Student: What surface of the target does this antibody Fv cover?

Tutor: A patch of helices and an adjoining loop on a DUF982 domain-containing protein from Hyphomicrobiales. Every structure and effect we discuss comes from computational prediction, not measurement.

Student: Here are the sequences, each chain numbered sequentially.

Target: MTQGWFSRPVEVAVGVAGSIRHISNAQQAVELLTGQWRDAGSVLHGAALRACRRAMTGDVPADNAREAFISAAREAHVLIE

Starting binder: VH: QVQLQESGPGLVKPSETLSLTCTVSGFIDEDDELHWVRQAPGKGLEWLGVIYSDGGTSYNTPFTSRLTISVDTSKNQFSLKLSSVTAADTAVYYCARGLVGPLDHWGQGTLVTVSS VL: EIVLTQSPDFQSVTPKEKVTITCRASQSVASNLHWYQQKPDQSPKLLIKHATTLVSGIPSRFSGSGSGTDFTLTINSLEAEDAATYYCQQALSGLVTFGQGTKLEIK

In silico complex, binder last:
């Protein structure tokens, strides 16, 4: 029952223009993962979604969800490193 | 409380297919990660793969050509098929349930021996 | 693939002493590192989840520490029933790896 705040934001490129968003918590990550995600249905996409949802319920540490989200974002080529 | 039970033949001939079923007491949750793990006699734990309630799978790399994991949520079962077995596949096979990381429930394990 | 390397492979230990087992990951797993105890002829039992969280019903003499790549399982004041093999495990992105195991025997 939390937003699942990350210790550091994750920067991702969104939309056709590649606007940079700062994803600061698992709730924001879930919103992005359930929208128009480039690799929807991949193993990493599913793992990130499950981890982020569980971070919001308190079952998973938020930074574990952060690492799963980074992996999915890297796969989708939207991660700003 | 979730309990898992492996079932299947304990003896399999070389080159044949090893087939096991895990029965989950209660029901398979949409969040369940359903794993197969094996342990050769005197050796460590070896992860084989996972299936999710939506049917998505991930397999350990050495097994991708031989391994099939499937789920039947109406029967509360998931299964393992490992083709073309050799003596190296002799092990105790465990089914386990994960919840985004740790495997918090394990079956008691079943020994499968590959022998002529 | 993320490789988990445990140290030591084997340790003979005296009851009531402090025991430390380490697990090193080949790349960061954040806190996605879990510890198991396996006694002879038994299934593994989850002890510590997410690096530091003690599982309900596990004695408080067990604790975990670390994040990133270096993790430690500690048994404060070892009991005779703690003779077992211990494994670390990671599951980042749904791909699971176990460490090779650490066997503890009582002197």
């Amino acid at each position: 029952m939390t937003q699942g705040w990350f210790s550091r934001p994750v920067e991702v490129a969104v939309g056709v223009a590649g606007s940079i968003r700062h994803i600061s918590n698992a709730q924001q990550a879930v919103e992005l993962l359930t929208g128009q995600w480039r690799d929807a249905g991949s193993v990493l996409h599913g793992a990130a979604l499950r981890a982020c949802r569980r971070a919001m319920t308190g079952d998973v540490p938020a930074d574990n969800a952060r690492e799963a989200f980074i992996s999915a974002a890297r796969e989708a080529h939207v991660l700003i490193e | 409380q979730v309990q898992l039970q492996e079932s299947g033949p304990g003896l399999v001939k070389p080159s044949e297919t090893l087939s096991l079923t895990c029965t989950v007491s209660g029901f398979i949750d949409e969040d369940d990660e359903l794993h197969w793990v094996r342990q050769a006699p005197g050796k460590g734990l070896e992860w084989l793969g996972v299936i999710y309630s939506d049917g998505g799978t991930s397999y350990n790399t050495p097994f991708t050509s031989r391994l099939t994991i499937s789920v039947d949520t109406s029967k509360n079962q998931f299964s393992l098929k490992l083709s073309s077995v050799t003596a190296a596949d002799t092990a105790v096979y465990y089914c386990a349930r994960g919840l985004v990381g740790p495997l918090d429930h394990w079956g008691q394990g079943t020994l499968v021996t590959v022998s002529s | 693939e993320i490789v988990l390397t445990q140290s030591p492979d084997f340790q003979s230990v005296t009851p009531k002493e402090k025991v430390t087992i380490t697990c090193r990951a080949s790349q960061s797993v954040a806190s996605n590192l879990h510890w198991y105890q396996q006694k002879p002829d038994q299934s593994p039992k989850l002890l510590i989840k997410h690096a530091t969280t003690l599982v309900s019903g596990i004695p408080s003499r067990f604790s975990g520490s670390g994040s990133g790549t270096d993790f430690t399982l500690t048994i404060n004041s070892l009991e005779a029933e703690d003779a077992a093999t211990y494994y670390c495990q990671q599951a980042l992105s749904g791909l699971v790896t176990f460490g090779q195991g650490t066997k503890l025997e009582i002197k």

Heavy-chain S58 rests against target V43, and light-chain N32 against target N64. Are S58N and N32D together expected to increase affinity?

Tutor: Yes, a large increase is expected, and this mutant becomes the parent sequence. N58 keeps the V43 contact, while D32 makes a backbone hydrogen bond to N64. Light-chain S31 adds a hydrogen bond to N64, and light-chain A30 meets target N64 and E67. A better-seated light-chain loop may explain the gain, though neither mutation is tested alone.

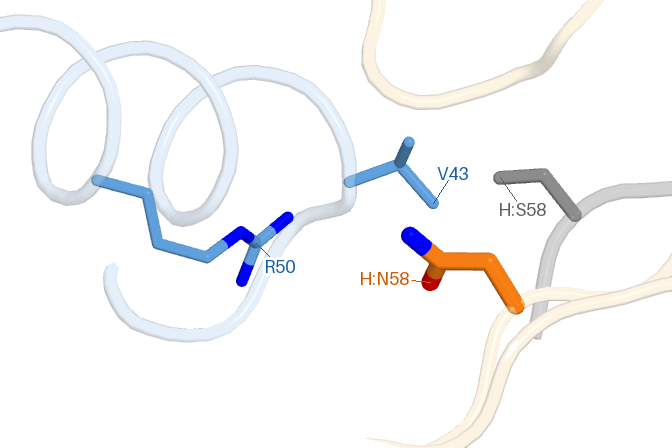
Heavy-chain S58N near target V43 and R50, with the old side chain gray, the new orange and target residues blue. These views use one predicted model apiece and draw its polar contacts as dashes; the text counts only contacts that most of the models share.

Student: Heavy-chain D104 has no stable target contact, and light-chain S93 grazes target V43, L44 and A47. Is the D104E, S93T mutant stronger or weaker than the parent sequence?

Tutor: Stronger, by prediction, so both mutations carry forward. T93 settles against L44, plausibly through its added methyl group. E104 still lacks a stable contact, but could contribute indirectly.

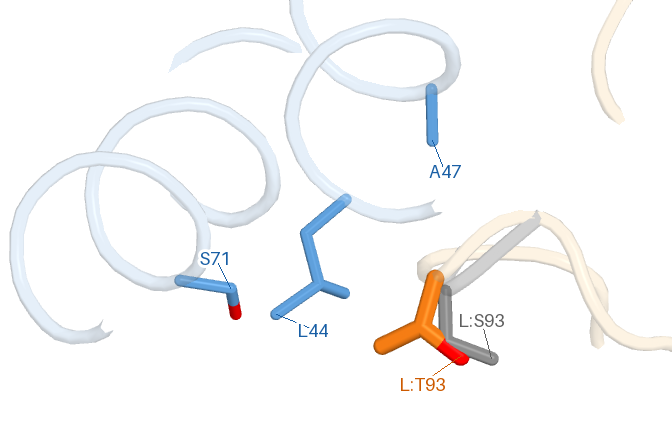
Light-chain S93T with target L44, A47 and S71.

Student: Heavy-chain D31 meets target R54 through packing, a backbone hydrogen bond and a salt bridge. Light-chain A30 touches target N64 and E67. So if I introduce D31N and A30S, does binding go down?

Tutor: Yes, predicted binding drops, so the parent sequence stays. S30 adds hydrogen bonds to target N64 and the target D63 backbone, but neutral N31 loses the salt bridge. The new bonds may not repay the lost charge attraction.

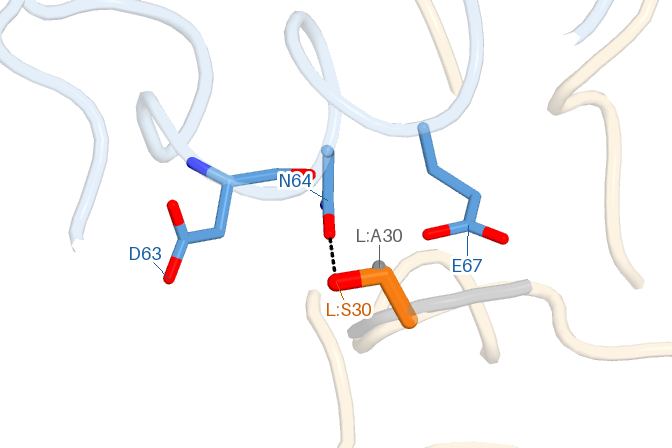
Light-chain A30S with target D63, N64 and E67.

Student: Heavy-chain D54 has no lasting target contact, while light-chain D32 has its backbone bond to target N64. True or false: D54Q with D32S would cost some binding.

Tutor: True, a large loss is predicted. S32 keeps the backbone bond and Q54 remains unengaged, but light-chain S31 loses a hydrogen bond to N64. Both mutations also remove negative charge, which might matter against a site bearing arginines.

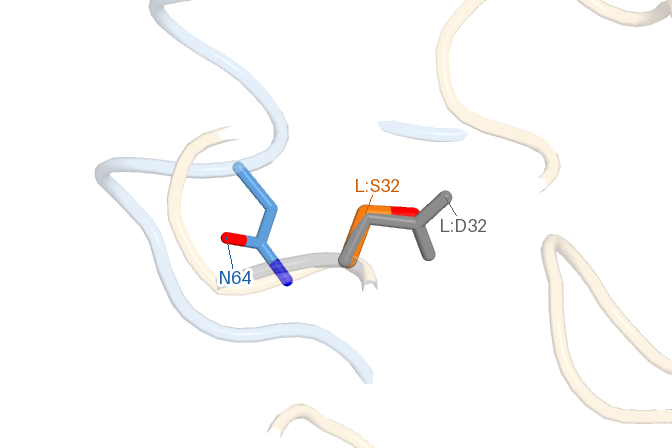
Light-chain D32S beside target N64.

Student: Light-chain H50 lies against target P61, and light-chain T93 against target L44. Are H50F and T93S expected to increase affinity?

Tutor: No; a large decrease is expected. F50 touches target V60 and P61, while S93 only skims the surface. Giving up the L44 packing probably hurts, and losing histidine's polar ring may too.

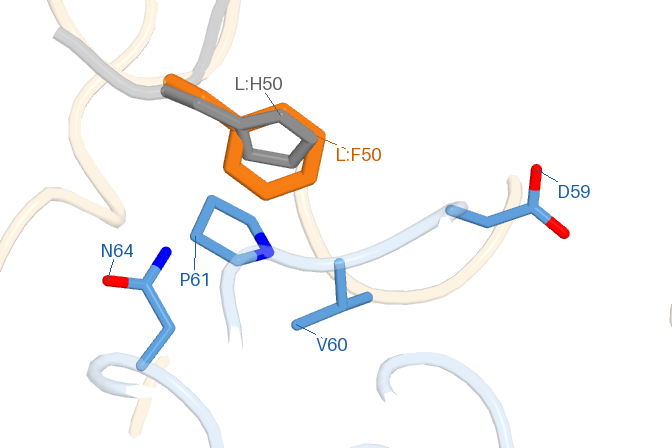
Light-chain H50F with target D59, V60, P61 and N64.

Student: Heavy-chain E33 now only brushes target R50, while heavy-chain V100 contacts target R50, A51, R54 and V60. Is the E33D, V100G mutant stronger or weaker?

Tutor: Stronger in the prediction, and it becomes the parent sequence. D33 forms a salt bridge with R54, as heavy-chain D31 loses its own bridge and packing there. G100 hardly reaches R54 and V60. Perhaps removing valine makes room for the arginine to meet the shorter acid, but the two effects cannot be separated.

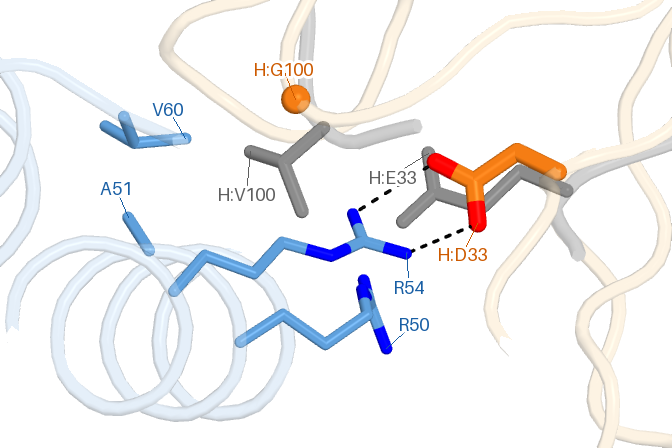
Heavy-chain V100G and E33D with target R50, A51, R54 and V60.

Student: Heavy-chain D33 pairs with target R54, and heavy-chain N58 touches target V43. So if I introduce D33Y and N58D, does binding go down?

Tutor: Yes, predicted binding drops sharply. No reliable bound arrangement emerges, so the new contacts are unknown. Replacing the salt-bridging acid with a bulky neutral ring is a plausible cause.

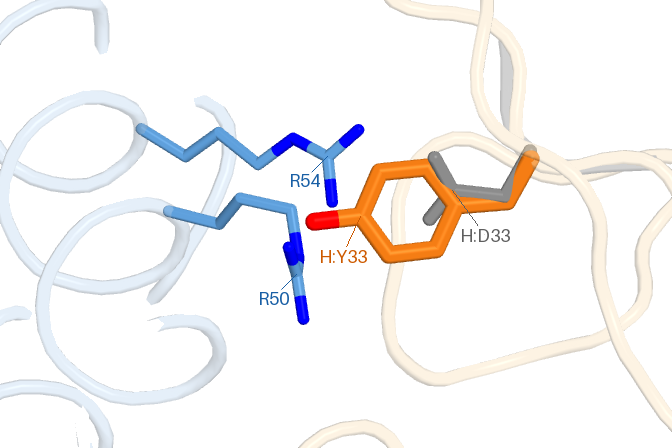
Heavy-chain D33Y laid onto the earlier design's pose, with target R50 and R54.

Student: Back in the parent sequence, light-chain D32 now just grazes target N64, and heavy-chain D33 bridges to target R54. True or false: heavy-chain D33M with light-chain D32T would cost binding.

Tutor: True, the computed loss is large, and the binder cannot be placed with confidence. Methionine has no charge to offer R54, and D32T may also unsettle its loop.

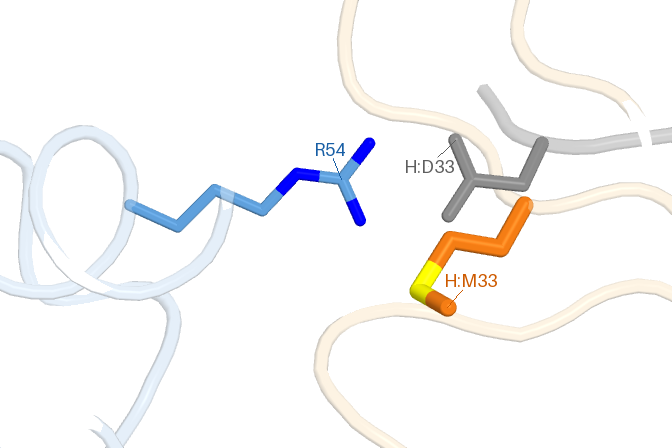
Heavy-chain D33M beside target R54.

Student: Heavy-chain Y52 lies against target R50 and hydrogen-bonds to it, while heavy-chain N58 meets target V43. Are Y52K and N58Q expected to increase affinity?

Tutor: No; a steep decrease is expected, with no trustworthy pose. Lysine would remove the ring and put a positive charge near an arginine, which is probably unfavorable.

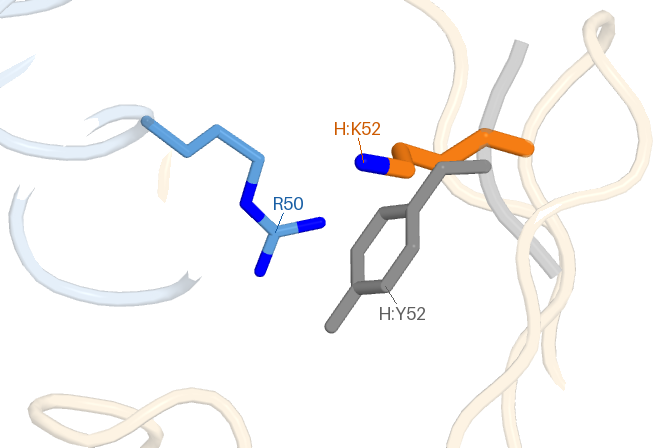
Heavy-chain Y52K beside target R50.

Student: Light-chain G94 skims target V43 and A47, and heavy-chain N58 contacts that same valine. Is the G94A, N58F mutant stronger or weaker?

Tutor: Much weaker, as modelled, and its placement is uncertain. Both mutations add bulk near V43, so crowding is one possibility. Alanine may also restrict a loop shape that glycine allows.

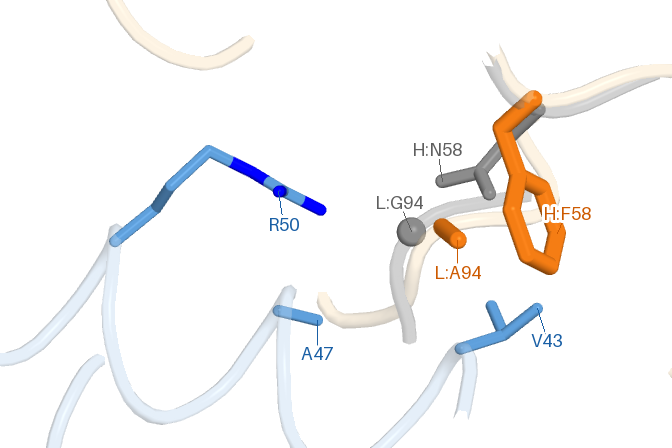
Heavy-chain N58F and light-chain G94A laid onto the earlier design's pose, with target V43, A47 and R50.

Student: Heavy-chain N58 sits on target V43, and light-chain D32 lightly touches target N64. So if I introduce N58Y and D32T, does binding go down?

Tutor: Yes, a sharp drop is predicted, without a dependable structure to explain it. The ring may fit poorly, or D32 may support its loop despite little direct contact.

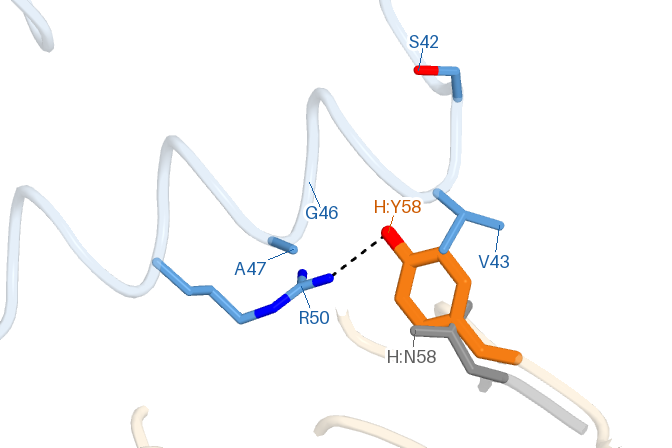
Heavy-chain N58Y with target V43, A47 and R50.

Student: Light-chain L92 nestles against target N64, E67 and A68. True or false: L92A, with heavy-chain N58R at the target V43 contact, would cost binding.

Tutor: True, much of the predicted binding is lost. The binder adopts a different pose, with R58 grazing target T57 and D59, and A92 grazing target R53. Shrinking the leucine may remove an anchor, and the long, charged arginine may suit V43 poorly.

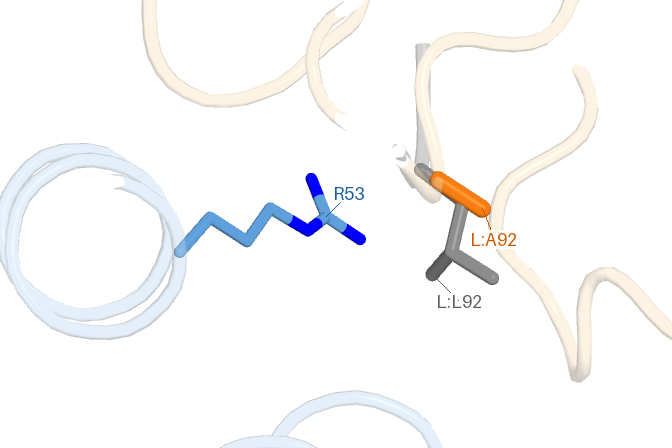
Light-chain L92A near target R53, with the old binder laid onto the new pose.

Student: Consider again heavy-chain D33, paired with target R54, and heavy-chain N58, against target V43. Are D33Q and N58F expected to increase affinity?

Tutor: No; a large decrease is expected. F58 still meets V43, but Q33 has no stable contact. Heavy-chain Y52 loses its hydrogen bond to target R50, and heavy-chain L99 trades packing on target R54 and D59 for a backbone bond to R54. Heavy-chain D31 regains its packing and salt bridge with R54, apparently without making up the difference.

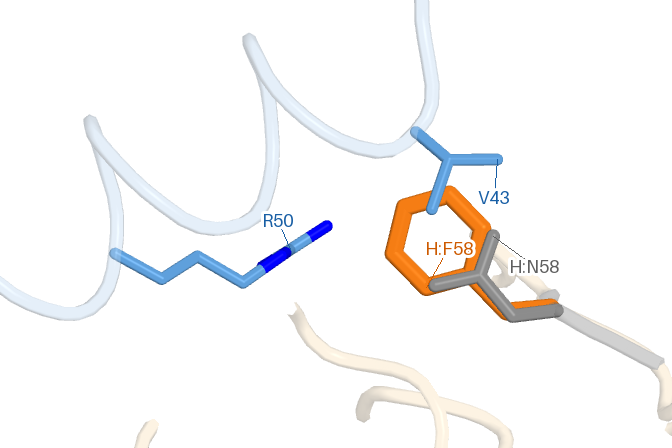
Heavy-chain N58F with target V43 and R50.

Student: Light-chain S28 hydrogen-bonds to target E67, and light-chain L92 covers target N64, E67 and A68. Is the S28R, L92K mutant stronger or weaker?

Tutor: Far weaker, by prediction, with no reliable pose. Positive charges near E67 look attractive, but may be poor substitutes for a short hydrogen bond and leucine's nonpolar fit.

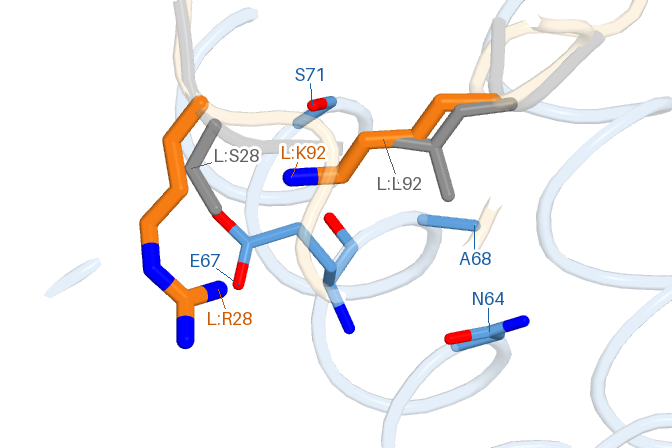
Light-chain L92K and S28R laid onto the earlier design's pose, with target N64, E67, A68 and S71.

Student: Heavy-chain L99 leans on target R54 and D59, and light-chain H50 on target P61. So if I introduce L99Y and H50V, does binding go down?

Tutor: Yes, computed binding falls steeply, and the bound geometry is unresolved. Tyrosine may be too large for the leucine's place, and valine may fit the proline less well than histidine does.

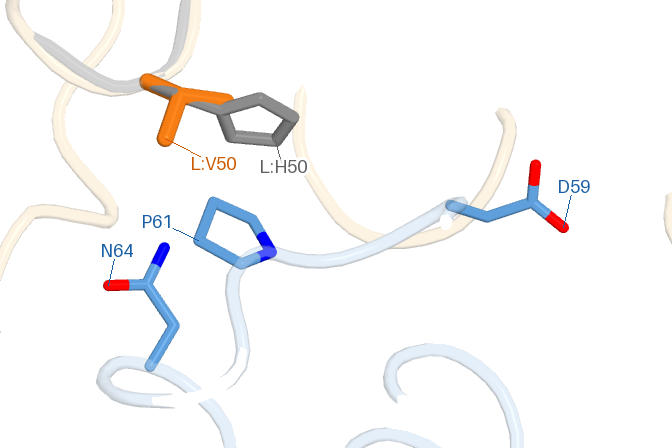
Light-chain H50V laid onto the earlier design's pose, with target D59, P61 and N64.

Student: Heavy-chain Y52 holds target R50 through packing and a hydrogen bond, and light-chain L95 touches target V43. True or false: Y52W with L95I would cost binding.

Tutor: True, a loss is predicted. Both new residues keep their packing partners, but W52 lacks the hydrogen bond. Heavy-chain D33 also loses its salt bridge, and heavy-chain L99 its packing on target R54 and D59. The larger ring may disturb that whole neighborhood.

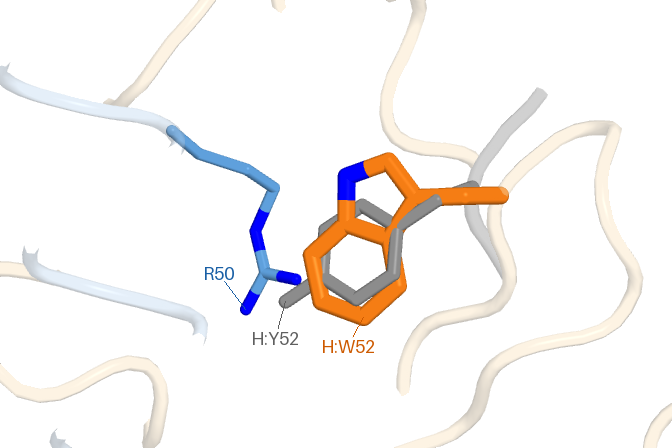
Heavy-chain Y52W beside target R50.

Student: Which design comes out best overall?

Tutor: The one carrying heavy-chain E33D, N58 from S58N, V100G and D104E, with light-chain N32D and S93T. It is predicted to bind far better than the start, with a confidently modelled interface.

Final binder: VH: QVQLQESGPGLVKPSETLSLTCTVSGFIDEDDDLHWVRQAPGKGLEWLGVIYSDGGTNYNTPFTSRLTISVDTSKNQFSLKLSSVTAADTAVYYCARGLGGPLEHWGQGTLVTVSS VL: EIVLTQSPDFQSVTPKEKVTITCRASQSVASDLHWYQQKPDQSPKLLIKHATTLVSGIPSRFSGSGSGTDFTLTINSLEAEDAATYYCQQALTGLVTFGQGTKLEIK

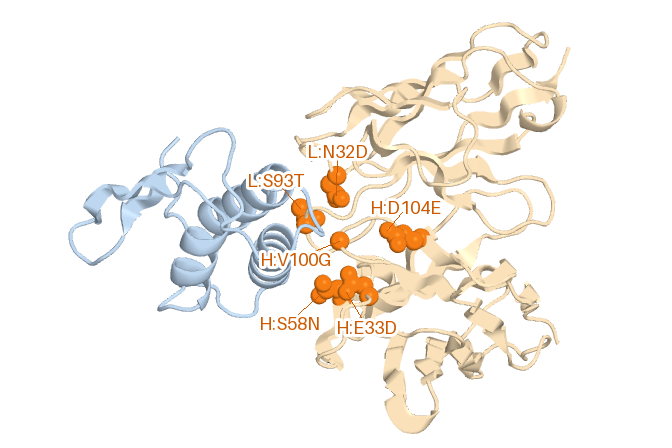
The final complex, with the target pale blue, the binder pale orange and side chains that differ from the start as orange spheres.

Student: So what does this target want from a binder?

Tutor: At target R54 and R50, the predictions favor a short acid at heavy-chain 33 together with glycine at heavy-chain 100, leucine at heavy-chain 99, and tyrosine's ring and hydroxyl at heavy-chain 52. Target V43 and L44 suit the moderate size of heavy-chain N58 and light-chain T93 and L95. Around target N64 and E67, they favor light-chain S28 and S31 for hydrogen bonds and light-chain A30 and L92 for nonpolar packing, with light-chain D32 nearby. Light-chain H50 covers target P61.

The predictions argue against removing the heavy-chain 33 acid, enlarging heavy-chain 58, replacing light-chain H50, or putting positive charge at heavy-chain 52 or light-chain 28 and 92. Every mutant carries two mutations, so each single-position preference remains an inference.